A methionine in a loop of the target, an HMA domain-containing protein from a Bacillota bacterium, is the most distinctive residue of this site: the starting nanobody meets it with its framework. Every structure and binding outcome described here is a prediction from a modelled interface, not a measurement.

Target sequence: MDKLIDYTLTKVETLNRGKEEITITNKDDKTILTITKMLTCTGCDMEVEGIEKDEDNYNVYIKLIKPCENKMNLQVITYKEVTLEIDNENLDKDYKFNIIWK

Starting nanobody: QVQLQESGGGSVQAGGSLTLSCAASGYTSSLLLVGWFRQAPGKENEGVAAILPDNGITTYADSVKGRFTISRDNAKDTVYLRMNSLKPEDTAIYYCASRDKYLPRNYGFNYWGQGTQVTVSS

In silico complex, binder last:
Amino acid sequence: MDKLIDYTLTKVETLNRGKEEITITNKDDKTILTITKMLTCTGCDMEVEGIEKDEDNYNVYIKLIKPCENKMNLQVITYKEVTLEIDNENLDKDYKFNIIWK
Amino acid sequence: QVQLQESGGGSVQAGGSLTLSCAASGYTSSLLLVGWFRQAPGKENEGVAAILPDNGITTYADSVKGRFTISRDNAKDTVYLRMNSLKPEDTAIYYCASRDKYLPRNYGFNYWGQGTQVTVSS
Repeated sequence: MDKLIDYTLTKVETLNRGKEEITITNKDDKTILTITKMLTCTGCDMEVEGIEKDEDNYNVYIKLIKPCENKMNLQVITYKEVTLEIDNENLDKDYKFNIIWK
Repeated sequence: QVQLQESGGGSVQAGGSLTLSCAASGYTSSLLLVGWFRQAPGKENEGVAAILPDNGITTYADSVKGRFTISRDNAKDTVYLRMNSLKPEDTAIYYCASRDKYLPRNYGFNYWGQGTQVTVSS
């Protein structure tokens, strides 16, 4: 049974330039996870749904919103970045993060 | 935090031109993307053109490519839609809308104007 893990969404930013990237850093008593996703349309988006622990794996669930068949949306490239902070007390010693795109 | 107001709508004969303006006020440095949308009677709302204000990249619906030009005057926080070679099927209410850079949940366009009517007669 997967366990929900508390996190703080500390930054959300969408810009006209960037690079798809996932970075994980440890700082003091926190783990900082930054996820940058390319969005391909004016109404496209991504949203962090949650983090679940499954054995050694911490699965970060991210919903992709892809309304490309909607006539309201036009093709354009932007990059959305989100930053999550997780207290290390909520993580096992040998944690691994997986990004699950839904 | 941002208000959008359209202007420049009106009536014109087919083949004519109009320029719409979308004036933004408030926290305009937060704007990622400004777009124009239109809705004709009995039809779905559709995207017409959009611009990324920070780098000037533009995108257009196929139905308006080559006829419409979206542009921006950063000094006035205003986006323009120059519409040339207008056709009766361009008749619609035209809306300006924008997406924000920083909102945590951004499910589409955050801010919308009230709309401006464009009527093209044959």

Numbering is sequential along each chain and follows no antibody scheme. Binder Phe37, Asn45 and Trp112 gather around that methionine, target Met72. CDR1 and CDR2 lie against the target segments around Thr14 and Val76, while CDR3 reaches target Glu13, Thr14 and the stretch from Thr42 to Glu47.

## Variant 1: R99H/K101L/N106K

With R99H/K101L/N106K, predicted affinity is much lower than for the starting design. Originally, binder Arg99 hydrogen-bonds to the target backbone at Thr42 and Cys44 and forms a salt bridge with Asp45. The backbones of binder Lys101 and Asn106 bond to target Thr14 and Asp45, respectively. The variant cannot be placed reliably, and no single edit can be blamed.

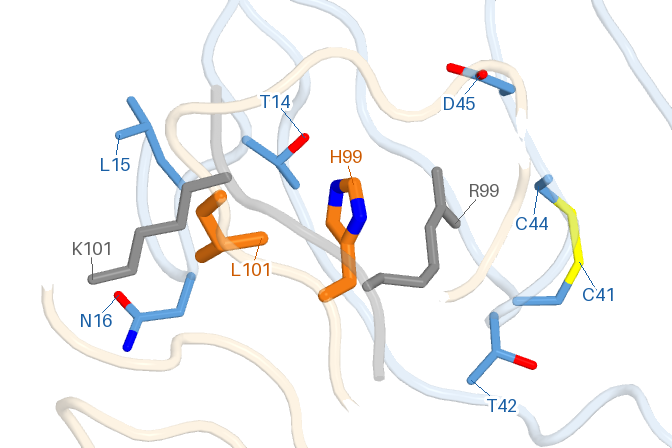
K101L and R99H near target Thr14, Thr42 and Asp45, with old side chains gray, new ones orange and target residues blue. Throughout, dashed lines are the polar contacts of just the one model drawn; the text counts only contacts that most of the models share.

## Variant 2: I57V/R99D/Y102V

I57V/R99D/Y102V also sharply reduces predicted binding. In the starting design, binder Ile57 grazes target Val76 and binder Tyr102 rests against target Glu13. Replacing Arg99 with an acid could repel target Asp45, but there is no dependable pose to support that inference.

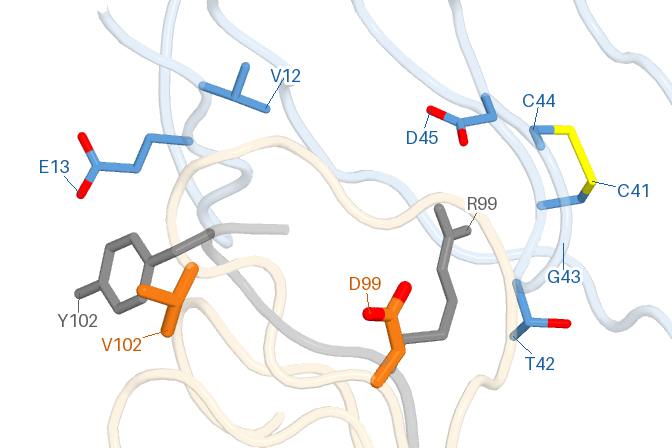
R99D and Y102V laid onto the earlier pose, beside target Glu13, Thr42 and Asp45.

## Variant 3: D54E/R99E/F109T

Predicted affinity is higher with D54E/R99E/F109T, which becomes the best design so far. Binder Glu54 hydrogen-bonds to target Asn16, which the shorter aspartate hardly reached. Glu99 gives up the arginine's bonds but contacts target Thr42 and bonds to the Gly43 backbone, while Thr109 loses the phenylalanine's contact with Thr42. Binder Arg105 trades its salt bridge to target Glu47 for contacts along Gly43, Cys44 and Asp45. A positive charge at position 99 thus appears dispensable, although the gain belongs to the edits jointly.

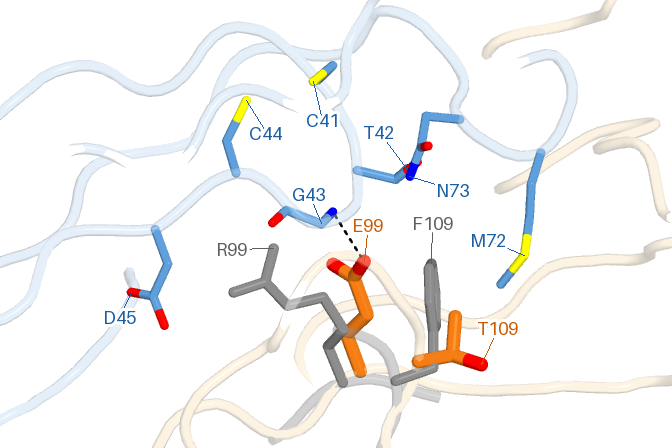
R99E and F109T with target Thr42, Gly43, Asp45 and Met72.

## Variant 4: L33Y

Adding L33Y to variant 3 makes the modelled interface deteriorate markedly. The tyrosine keeps the leucine's contact with target Thr42 and also reaches Val76. However, binder Leu32 and Leu52 lose target Thr78, and Glu54 loses its bond to target Asn16. The larger ring may displace its neighbours.

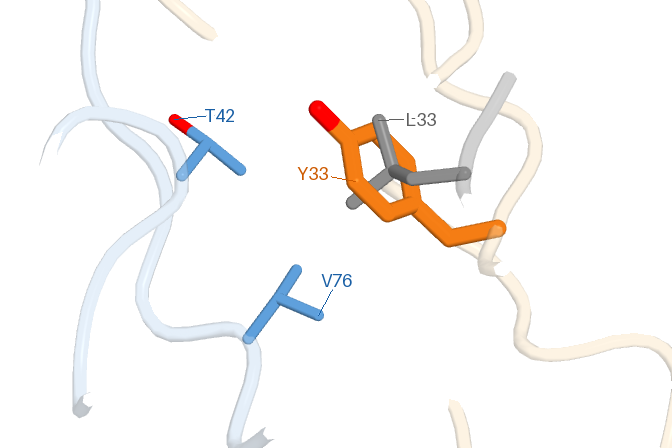
L33Y with target Thr42 and Val76.

## Variant 5: L52H

L52H gives much lower predicted affinity than variant 3. Binder Leu52 lies against target Val76 and Thr78, whereas histidine touches Asn16 and Val76. Binder Asn55 also loses target Asn16. A flat, polar ring probably suits the methyl groups of this target strand less well than leucine does.

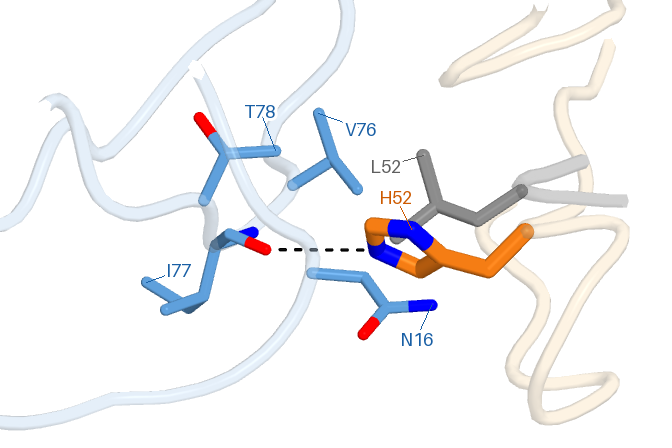
L52H with target Asn16, Val76 and Thr78.

## Variant 6: L33R/T59R/Y107T

Predicted binding is greatly reduced by L33R/T59R/Y107T, and the nanobody adopts a different pose. Binder residue 33 moves from target Thr42 to Asn73 and Leu74. Thr59 lay along target Leu74 to Val76 and bonded to the Gln75 backbone, but Arg59 meets target Lys71 and Met72. Thr107 retains none of the tyrosine's contacts with target Ile65, Pro67 and Asn73. Any of these changes could contribute.

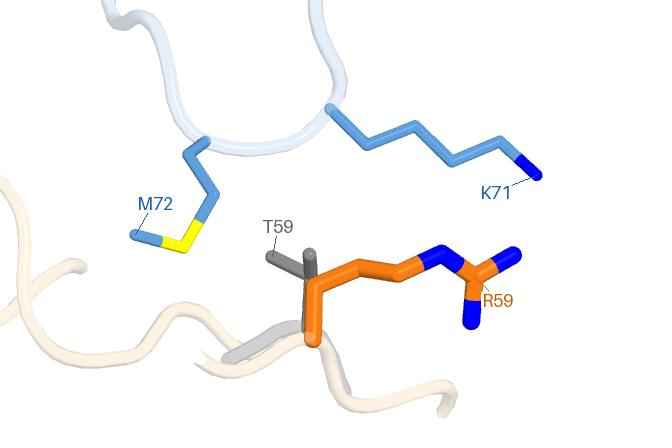
T59R beside target Lys71 and Met72, with the old binder laid onto the new pose.

## Variant 7: G108Y

G108Y leaves predicted binding essentially unchanged. Binder Gly108 only brushes target Gly43 and Met72, while tyrosine settles against Met72. There seems to be room for a ring, but the added contact brings no clear benefit and the edit is not kept.

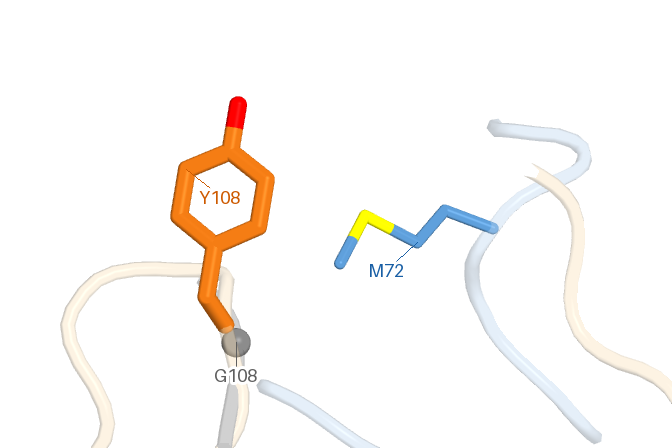
G108Y with target Met72.

## Variant 8: L52W

With L52W, the modelled interface deteriorates substantially relative to variant 3. Tryptophan keeps the leucine's contacts with target Val76 and Thr78 and adds Asn16, so the contacts do not explain the loss. Taken with L52H, it suggests that rings fit this position poorly.

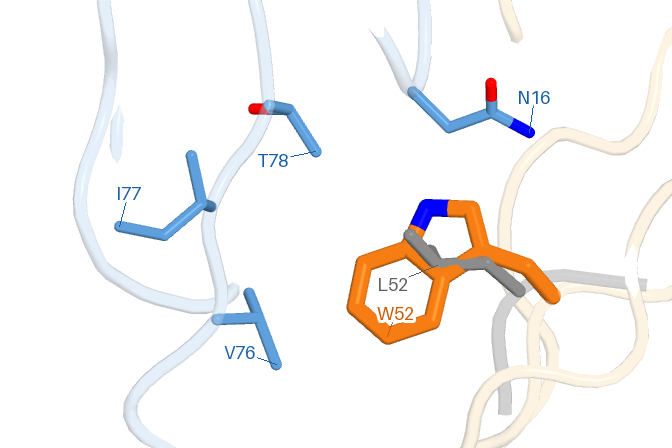
L52W with target Asn16, Val76 and Thr78.

## Variant 9: L32E/E99D/Y107H

Predicted affinity is far lower for L32E/E99D/Y107H, and no reliable pose emerges. The edits put a charge where binder Leu32 meets target Thr14, Leu15 and Thr78, shorten the acid that bonds to target Gly43, and replace the tyrosine beside target Pro67. Their effects cannot be separated.

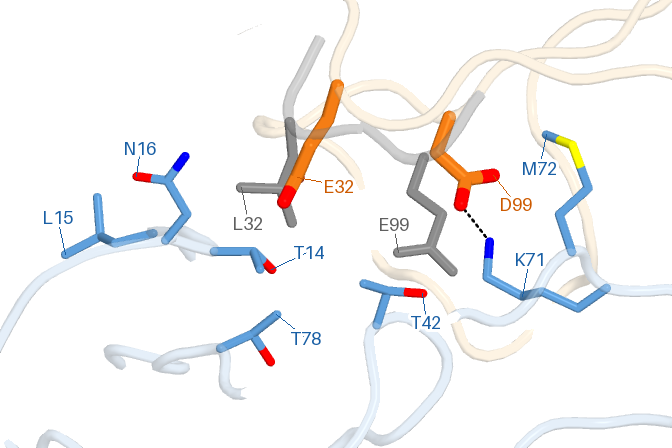
L32E and E99D with target Thr14, Leu15, Thr42 and Thr78.

## Variant 10: L32S

L32S improves predicted binding over variant 3 and is carried forward in the new best design so far. The leucine's contacts with target Thr14, Leu15 and Thr78 give way to a hydrogen bond from the Ser32 backbone to target Asn16. Binder Leu52 now also touches Asn16, Glu54 bonds to it through backbone instead of side chain, and binder Asn45 regains target Met72. The smaller residue plausibly lets the binder loops settle around Asn16.

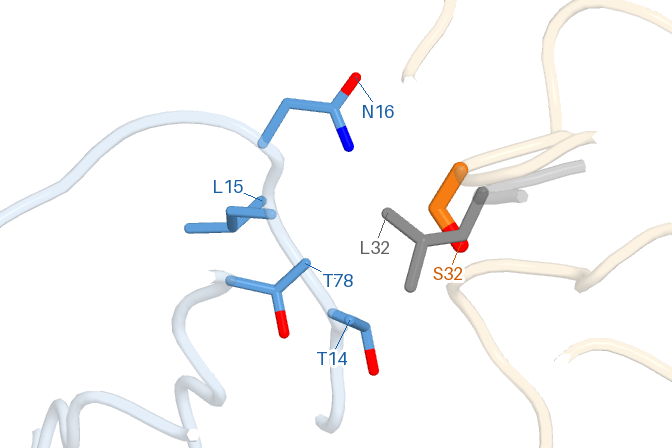
L32S with target Thr14, Leu15, Asn16 and Thr78.

## Variant 11: L52G

Against variant 10, L52G makes predicted affinity much lower. Glycine cannot replace the leucine's contacts with target Asn16, Val76 and Thr78. The pose shifts, and the backbones of binder Ser32 and Glu54 lose their bonds to the target loop at Asn16 and Arg17. Leu52 appears to support this surrounding network.

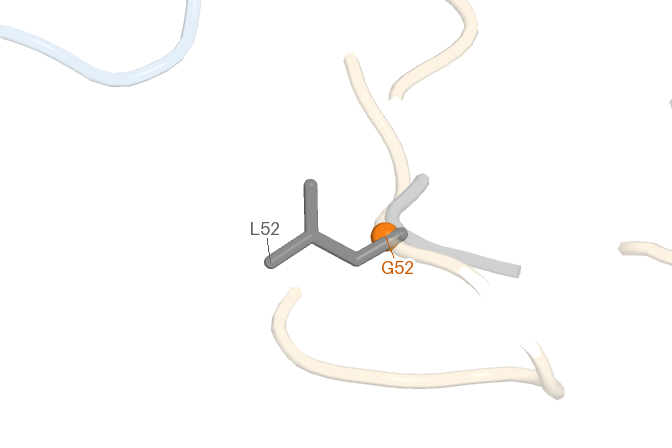
L52G, with the old binder laid onto the new pose and no target residue close enough to draw.

## Variant 12: K101Y

K101Y alone severely reduces predicted binding, leaving no trustworthy pose. Binder Lys101 lies along target Glu13 and Thr14, forming a salt bridge with the first and a backbone-to-backbone hydrogen bond with the second. Tyrosine cannot supply the charge, and its bulk may also disturb the backbone pairing.

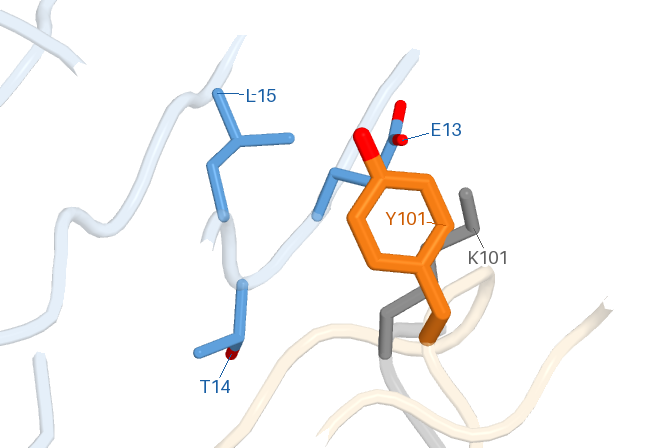
K101Y laid onto the earlier pose, beside target Glu13, Thr14 and Leu15.

## Variant 13: P53Y/E99T/K101Y

P53Y/E99T/K101Y likewise has far lower predicted affinity, with uncertain placement. In variant 10, binder Pro53 only skims target Asn16, and Glu99 has just marginal contact with target Thr14 and Thr42. Losing Lys101 could account for the result by itself, and the other edits do not rescue it.

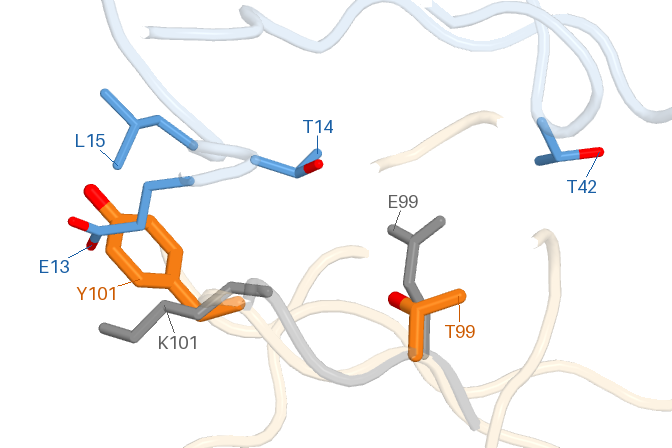
K101Y and E99T laid onto the earlier pose, beside target Glu13, Thr14 and Thr42.

## Variant 14: I57V/P104L/Y107F

The modelled interface deteriorates sharply with I57V/P104L/Y107F, and the pose is unresolved. Binder Ile57 and Pro104 make only glancing contact with target Val76 and Asp45, respectively. Tyr107, in contrast, nestles among target Gly43, Pro67, Asn70, Met72 and Asn73 and hydrogen-bonds to Asn70. Loss of its hydroxyl is a plausible cause, though not an isolated one.

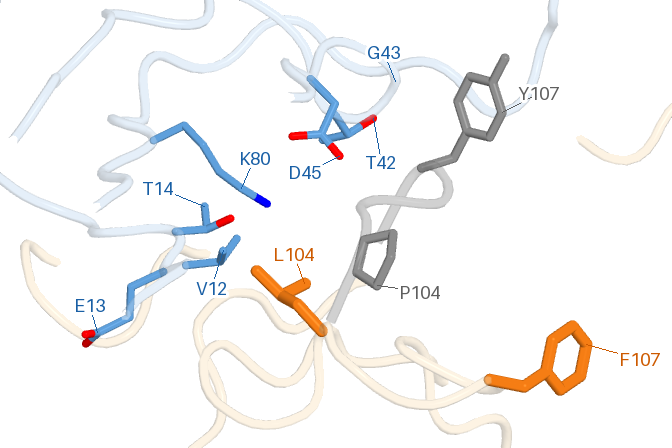
Y107F and P104L laid onto the earlier pose, beside target Thr42, Gly43 and Asp45.

## Variant 15: N55G/E99L/Y107F

For N55G/E99L/Y107F, predicted binding is again greatly reduced, without a credible pose. Glycine removes the binder side chain that bonds to the target Asn16 backbone and touches Arg17, while leucine replaces the lightly engaged Glu99. The recurrence of Y107F adds suspicion that the hydroxyl matters, but does not prove it.

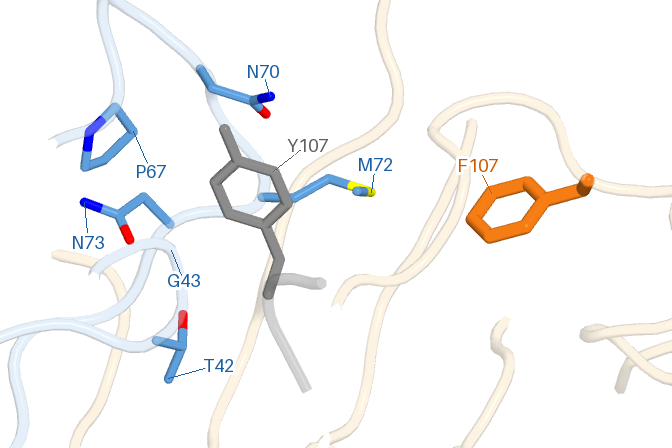
Y107F laid onto the earlier pose, among target Thr42, Pro67, Asn70 and Met72.

## Variant 16: G108A

G108A yields much lower predicted affinity than variant 10. Glycine lightly touches target Thr42, and alanine just reaches Gly43 and Met72. Neighbouring binder Tyr107, however, loses its backbone bond to target Thr42 and its contact with Gly43. Because tyrosine was tolerated at position 108 before L32S, any need for glycine's flexibility is probably specific to the later loop arrangement.

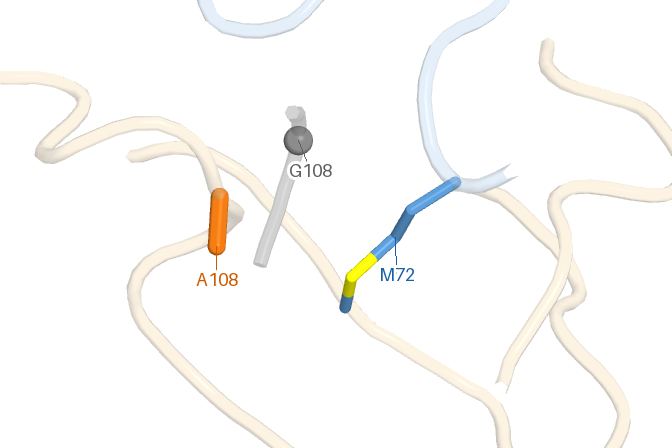
G108A beside target Met72, with the old binder laid onto the new pose.

## The resulting design

Variant 10 is the best overall. It carries L32S/D54E/R99E/F109T, its interface is modelled with confidence, and its predicted affinity is much higher than that of the starting design.

Final nanobody: QVQLQESGGGSVQAGGSLTLSCAASGYTSSLSLVGWFRQAPGKENEGVAAILPENGITTYADSVKGRFTISRDNAKDTVYLRMNSLKPEDTAIYYCASEDKYLPRNYGTNYWGQGTQVTVSS

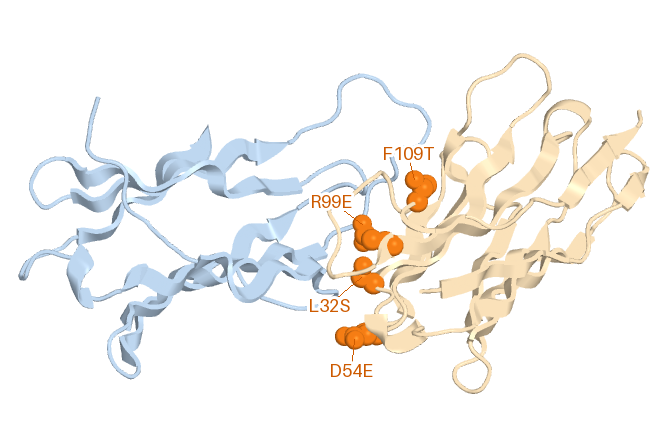
The final complex, with the target pale blue, the binder pale orange and side chains that differ from the start as orange spheres.

Around target Asn16, the predictions favor a small residue, serine, at binder position 32 and an aliphatic leucine at 52 that also covers target Val76 and Thr78. Binder Glu54 and Asn55 add hydrogen bonds to the Asn16 loop, although Glu54, Glu99 and Thr109 are supported only as a set.

In CDR3, they favor a positive Lys101 opposite target Glu13 and, less certainly, a tyrosine at 107 that can bond to target Asn70, followed by glycine. Binder Arg105 bonds to the target backbone at Cys41 and Cys44, Thr59 bonds to that of Gln75, and framework Phe37, Asn45 and Trp112 surround target Met72, but none of these is tested individually.

The predictions argue against rings or glycine at binder position 52, tyrosine at 33 or 101, and alanine at 108 in the final loop. Extra bulk brings no predicted gain in any single edit, so this target appears to prefer side chains that leave the binder's backbone hydrogen bonds intact.